The surface covered by this antibody Fv lay mainly on two helical stretches of a DUF6221 family protein from Terrabacter. It offered a patch of leucine, valine and alanine side chains, together with charged and polar groups.

The target sequence was: MRGLSEFVLARATDDEELARQYGDPGSLTSGLDWAMDVNRRVLEVDPSRLVAECEAKRRIVAEFVDAVSNYEVNVGPEGEVTRLAFVLRALALPYADHPDYQSEWRI

The starting Fv was: VH: QVQLQQSGPDVVRPGVSVKISCKGSGYTFTDYEMHWVKQSHAKSLEWIGVIDLREDDIKYNQKFKGKAAITVDKSSSTAYLELARLTSEDSAIYYCASATFLGGMDYWGQGTSVTVSS VL: DIVLTQSPATLSVTPGDSVSLSCRASQTVFKVLHWYQQKSHESPRLLIKYASKLESGIPSRFSGSGSGTDFTLSINSVETEDFGMYFCQQSLFFPDTFGAGTKLELK

All structures and binding outcomes here came from computational prediction, and none was measured in an experiment. Antibody residues carry the prefix H: (heavy) or L: (light), target residues carry none, and numbering runs sequentially along each chain. Each mutant was built from and compared with the incumbent, the best design so far.

The first replacement, L:K49N, shortened a framework lysine that only grazed Glu72 and Val73. Predicted affinity was far lower, and no reliable binding pose emerged. Such faint contacts hardly explained the loss, although the positive charge may have mattered near Glu72.

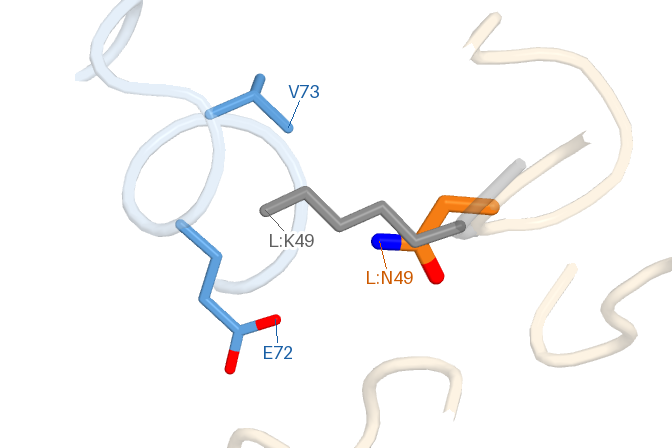
L:K49N is shown with the old side chain in gray, the new one in orange, and target residues Glu72 and Val73 in blue. The close-ups each come from a single predicted structure, whose polar contacts are dashed; only those that persist from model to model count as bonds in the text.

In CDR-L3, L:F94Q replaced a phenylalanine that lay against Arg2 and Glu6 and hydrogen-bonded to Glu6 through its backbone. This mutant was predicted to bind much more weakly. It could not be placed confidently on the target, and since glutamine has the same backbone, the missing ring was the likely cause.

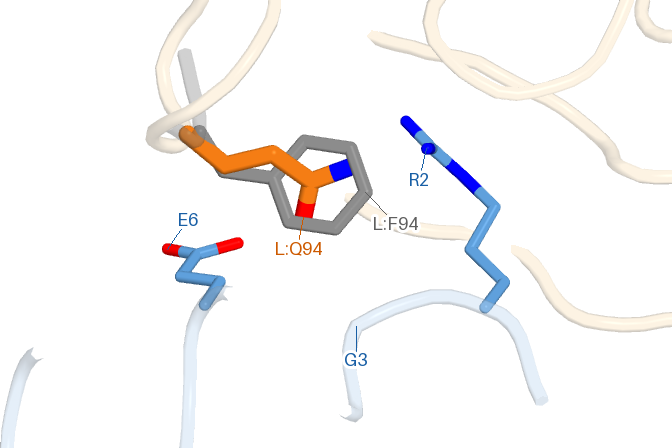
L:F94Q is shown beside Arg2, Gly3 and Glu6.

L:K31F altered a CDR-L1 lysine that touched Val65, formed a salt bridge with Asp66 and hydrogen-bonded to Ser69. The replacement was expected to reduce affinity sharply. The pose became uncertain, plausibly because phenylalanine can supply neither polar interaction.

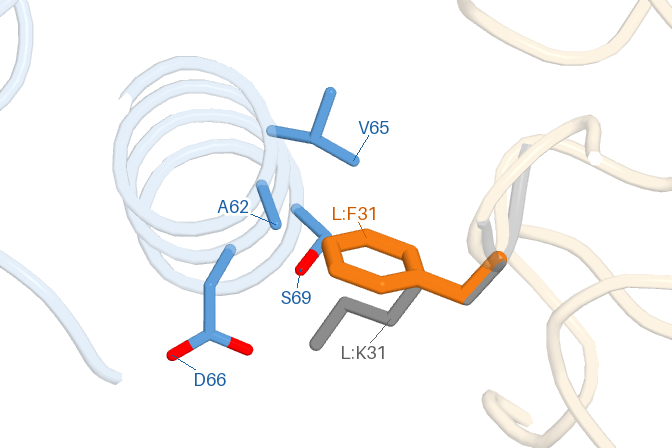
L:K31F is overlaid on the incumbent's pose near Ala62, Val65, Asp66 and Ser69.

One mutant combined H:D57T, L:E55L and L:S91T. Neither acidic residue had a steady target contact, while the backbone of L:Ser91 in CDR-L3 hydrogen-bonded to Arg2. Predicted affinity was about the same, and the starting design remained the incumbent. L:Thr91 merely brushed Arg2, H:Thr57 grazed Glu104, and L:Leu55 found no partner. Elsewhere, new contacts from L:Lys53 to Ser69 and Asn70 may have offset some lost packing.

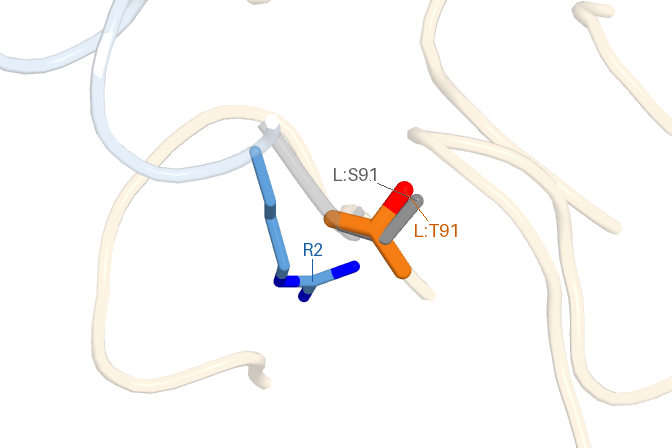
L:S91T is shown beside Arg2.

L:D96Q neutralized the CDR-L3 aspartate that formed a salt bridge with Arg2. It was predicted to diminish binding greatly, leaving no dependable pose. Glutamine can still make hydrogen bonds, so the charge itself probably counted.

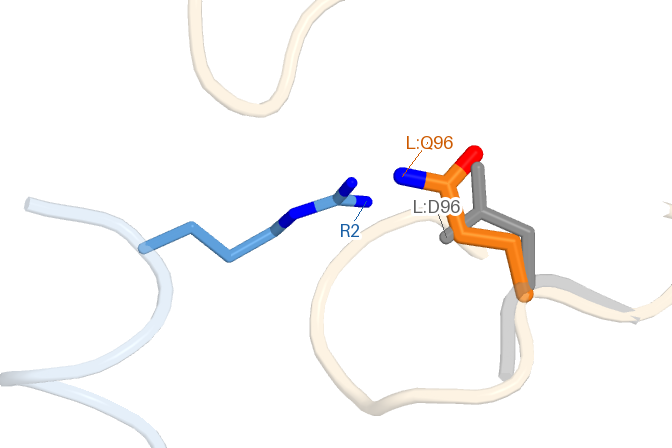
L:D96Q is overlaid on the incumbent's pose beside Arg2.

In the same loop, L:F93M exchanged a ring resting on Glu6 and Leu9 for a flexible nonpolar chain. The mutant was predicted to bind more tightly and became the incumbent. L:Met93 kept both contacts and also reached Ala10, suggesting that it followed the helix surface better. The heavy chain adjusted too: H:Glu55 hydrogen-bonded to the Met1 backbone, H:Leu102 met Val65, and H:Phe101 left Arg2 and Phe64 while gaining Glu72.

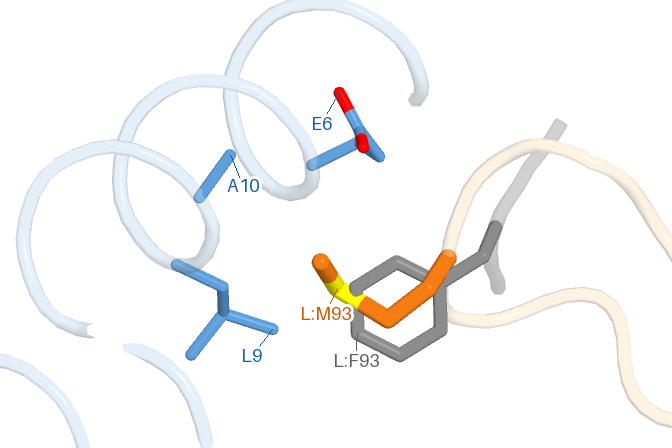
L:F93M is shown with Glu6, Leu9 and Ala10.

L:D96Y put tyrosine in place of the aspartate still paired with Arg2. Predicted affinity was much lower, and the complex had no convincing arrangement. With two very different neutral residues faring alike, the case for a negative charge here grew stronger.

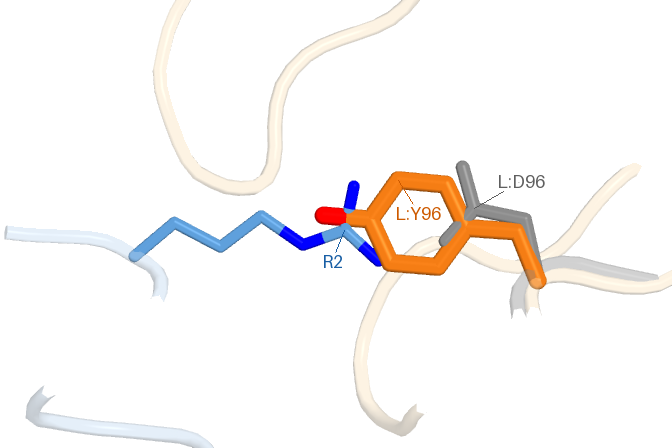
L:D96Y is overlaid on the incumbent's pose beside Arg2.

In CDR-H3, H:F101I replaced a ring that now contacted Met1, Val68, Tyr71 and Glu72. It was predicted to boost binding and was carried forward with L:F93M. Isoleucine kept those partners and added a backbone hydrogen bond to Glu72, against which H:Thr100 also packed, although H:Glu55 lost its bond to Met1. The smaller hydrophobic side chain probably let the loop settle more closely against the helix.

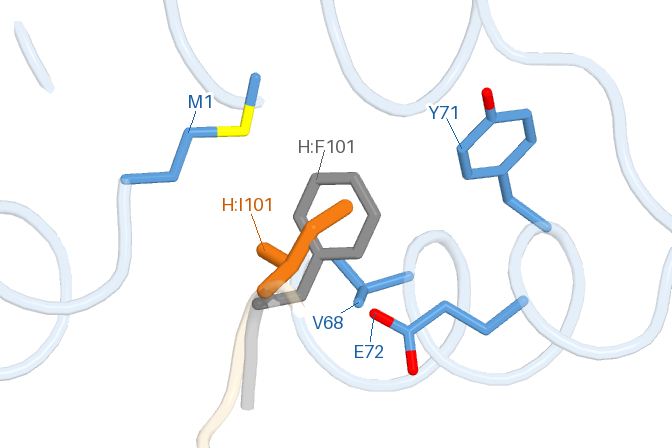
H:F101I is shown among Met1, Val68, Tyr71 and Glu72.

L:F30L, L:L92V and L:F94Y arrived together. L:Phe30 in CDR-L1 had covered Leu9, Arg58, Val61 and Ala62, L:Leu92 had touched Leu9, and L:Phe94 had engaged Arg2 and Glu6. The set was expected to enhance affinity, and all three joined the incumbent. L:Leu30 retained only Val61 and Ala62, whereas L:Val92 and L:Tyr94 preserved their predecessors' contacts. Farther away, H:Leu102 gained Phe64 and L:Lys49 formed a salt bridge with Glu72. Trimming bulk may have reseated the Fv, but no single replacement could be credited.

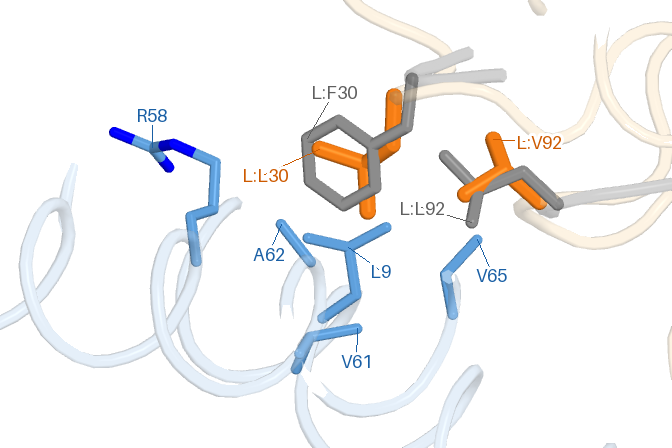
L:F30L and L:L92V are shown with Leu9, Arg58, Val61, Ala62 and Val65.

H:D57E lengthened a CDR-H2 aspartate that by now hydrogen-bonded to Gln102 in a target loop. Predicted binding scarcely changed, so the incumbent stayed. The glutamate leaned on Gln102 instead, suggesting that this peripheral hydrogen bond was worth little.

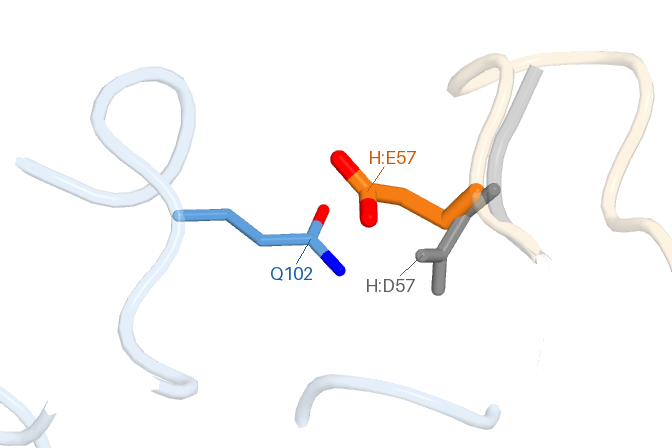
H:D57E is shown beside Gln102.

L:S91T was then tried alone, at the serine whose backbone bonded to Arg2. The mutant was predicted to bind more weakly. That bond survived, so the contacts did not explain the result. The extra methyl group may have crowded this incumbent, with any such cost absent or masked in the earlier combination.

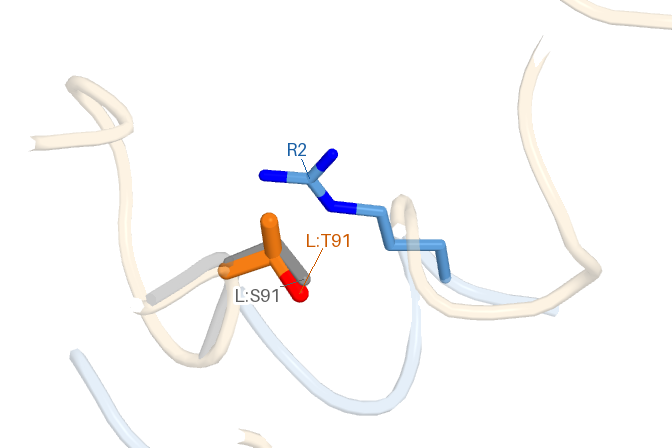
L:S91T is shown next to Arg2.

Another mutant joined H:Y32H, H:D57E and L:K53R. H:Tyr32 had no persistent contact, H:Asp57 bonded to Gln102, and L:Lys53 in CDR-L2 touched Ser69 and Val73 while hydrogen-bonding to Asn70. Expected affinity was essentially unchanged, and none was kept. L:Arg53 hydrogen-bonded to both Ser69 and Asn70, H:Glu57 rested on Gln102, and H:His32 stayed unengaged. L:Lys31 lost its salt bridge with Asp66, so gains and losses may have cancelled.

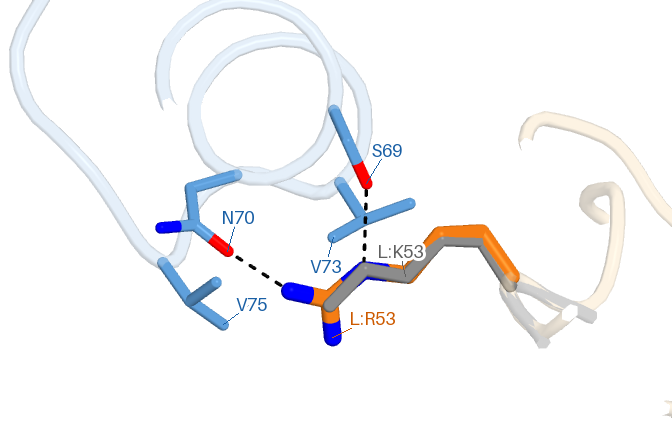
L:K53R is shown with Ser69, Asn70, Val73 and Val75.

H:E55T, L:K49R and L:S91E changed, respectively, a glutamate that skimmed Gln102, the lysine paired with Glu72, and the serine bonded to Arg2. Together they were predicted to diminish binding severely. No trustworthy pose remained to show why. Arginine kept the charge at L:49 but altered its shape, and glutamate added bulk and charge at L:91, so either could have contributed.

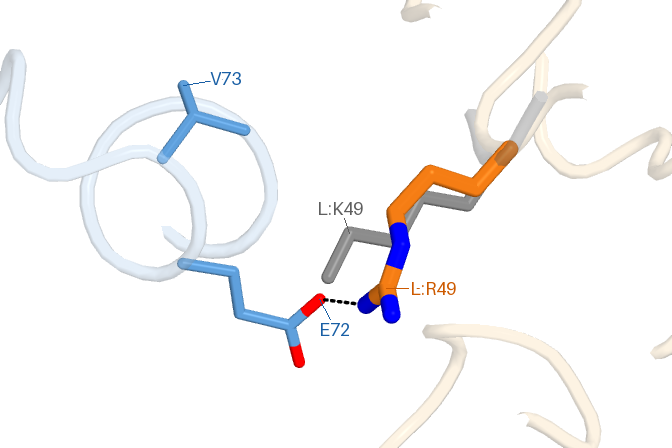
L:K49R is shown with Glu72 and Val73.

H:I101Q, H:L102Y and L:S91Y were also tested as a group. The isoleucine had contacted Met1, Val68, Tyr71 and Glu72, the leucine Arg2, Phe64, Val65 and Val68, and the serine Arg2. Far weaker binding was predicted. H:Gln101 made only glancing contacts and H:Tyr102 lost Phe64 and Val65, although L:Tyr91 kept the backbone bond and lay against Arg2. Poorer hydrophobic packing by CDR-H3 was a plausible cause, though the three effects could not be separated.

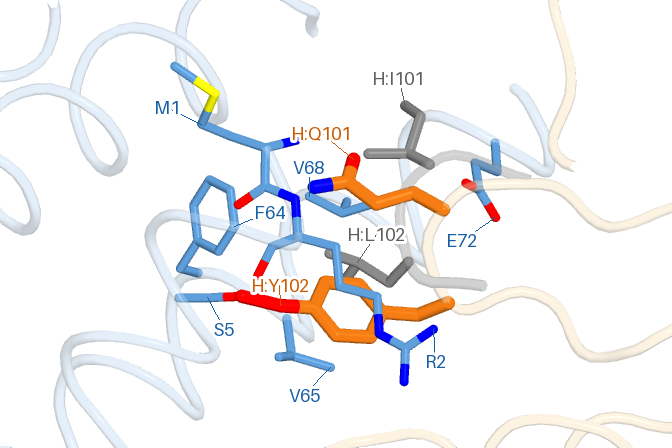
H:L102Y and H:I101Q are shown with target residues including Met1, Arg2, Phe64, Val65, Val68 and Glu72.

H:E55N replaced the CDR-H2 glutamate that lightly touched Gln102. Predicted affinity held roughly steady, and the incumbent was retained. Asparagine hydrogen-bonded to Gln102 and Glu104, but bonds at an exposed rim compete with water, which may be why they added so little.

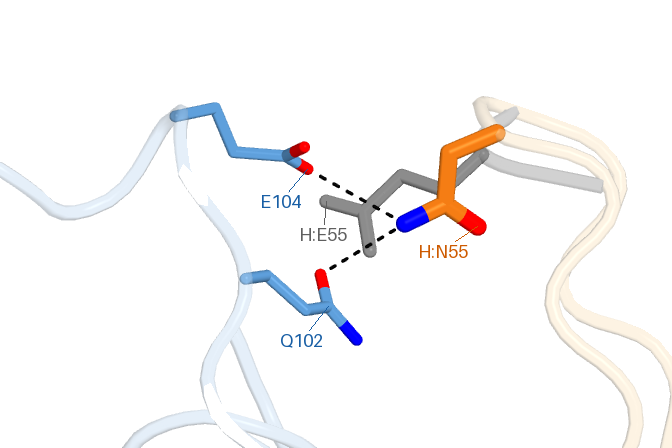
H:E55N is shown with Gln102 and Glu104.

L:S91H introduced a ring at the serine whose backbone held Arg2. It was expected to reduce affinity. Histidine hydrogen-bonded to Arg2 and packed against it, and CDR-H3 gained hydrogen bonds to Glu72. However, H:Ile101 lost its packing with Tyr71 and Glu72, and H:Leu102 left Phe64. Added bulk at L:91 seemed to disturb the neighboring heavy-chain loop.

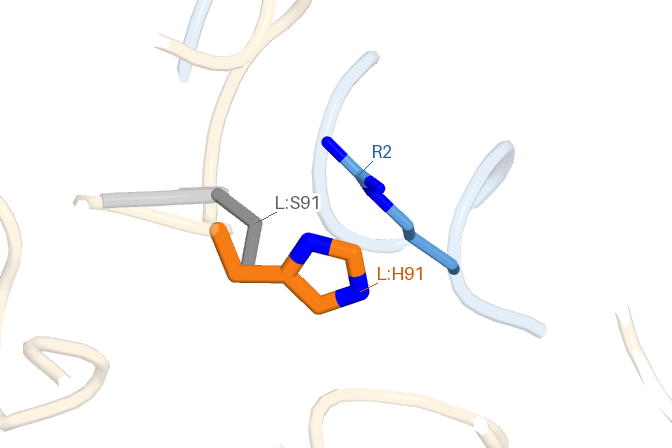
L:S91H is shown beside Arg2.

H:D57T, on its own, removed the carboxylate at the position bonded to Gln102. The mutant was predicted to bind about as tightly as the incumbent and was not adopted. Threonine barely reached Gln102, again implying that this bond was dispensable.

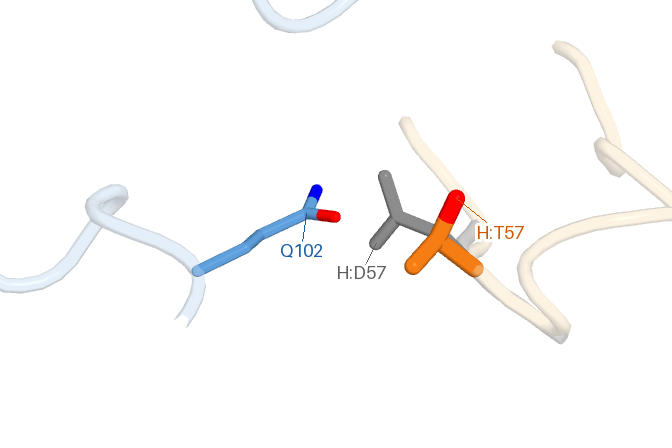
H:D57T is shown beside Gln102.

H:H35D, H:I101Q and H:G103D put aspartates at two positions that grazed Arg2, and glutamine in place of the isoleucine lying against Met1, Val68, Tyr71 and Glu72. Predicted affinity fell steeply. Neither aspartate engaged the target steadily, H:Gln101 only brushed Arg2 and Val68, H:Leu102 lost Phe64 and Val68, and the L:Lys49 salt bridge disappeared. Both mutants containing H:I101Q thus lost hydrophobic packing, though neither isolated that replacement.

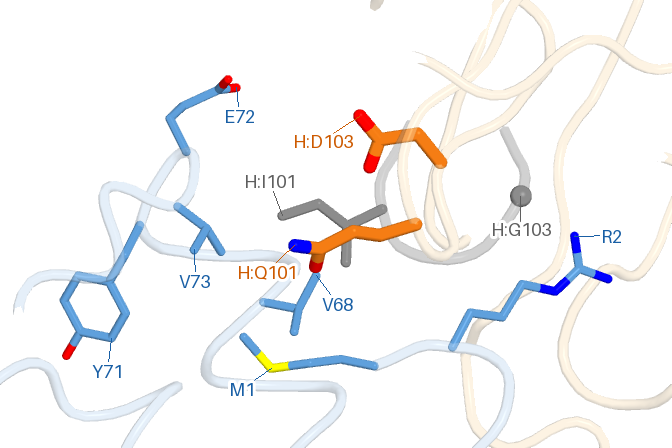
H:I101Q and H:G103D are shown with Met1, Arg2, Val68, Tyr71, Glu72 and Val73.

The best design overall carried H:F101I, L:F30L, L:L92V, L:F93M and L:F94Y. It was predicted to bind far more tightly than the starting Fv, with a confidently modelled interface.

Its sequence was: VH: QVQLQQSGPDVVRPGVSVKISCKGSGYTFTDYEMHWVKQSHAKSLEWIGVIDLREDDIKYNQKFKGKAAITVDKSSSTAYLELARLTSEDSAIYYCASATILGGMDYWGQGTSVTVSS VL: DIVLTQSPATLSVTPGDSVSLSCRASQTVLKVLHWYQQKSHESPRLLIKYASKLESGIPSRFSGSGSGTDFTLSINSVETEDFGMYFCQQSVMYPDTFGAGTKLELK

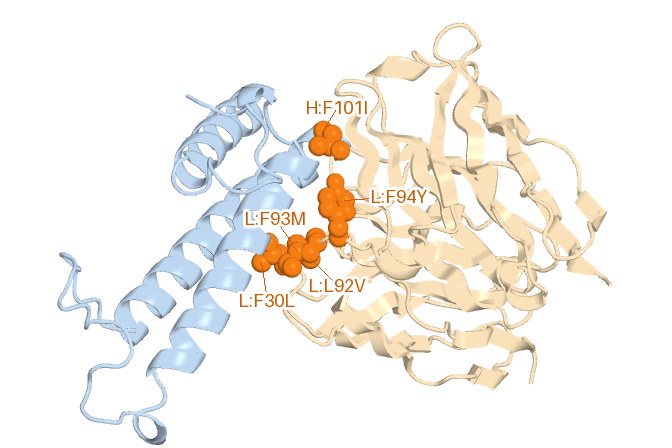
The whole final complex is shown with the target in pale blue, the binder in pale orange, and side chains that differ from the start as orange spheres.

For this target, the predictions favored aliphatic side chains against the helices: isoleucine at H:101 and leucine at H:102 around Val68, and methionine at L:93 over Leu9 and Ala10. Leucine at L:30, valine at L:92 and tyrosine at L:94 were favored as a set, with an aromatic ring at L:94 apparently needed beside Arg2 and Glu6. Around this packing, the predictions favored matched charges, with L:Asp96 facing Arg2, L:Lys31 facing Asp66 and L:Lys49 facing Glu72, along with a small serine at L:91. They argued against neutralizing those charges, enlarging L:91 or, less certainly, making CDR-H3 more polar. Adjusting the rim hydrogen bonds at H:55 and H:57 made little predicted difference.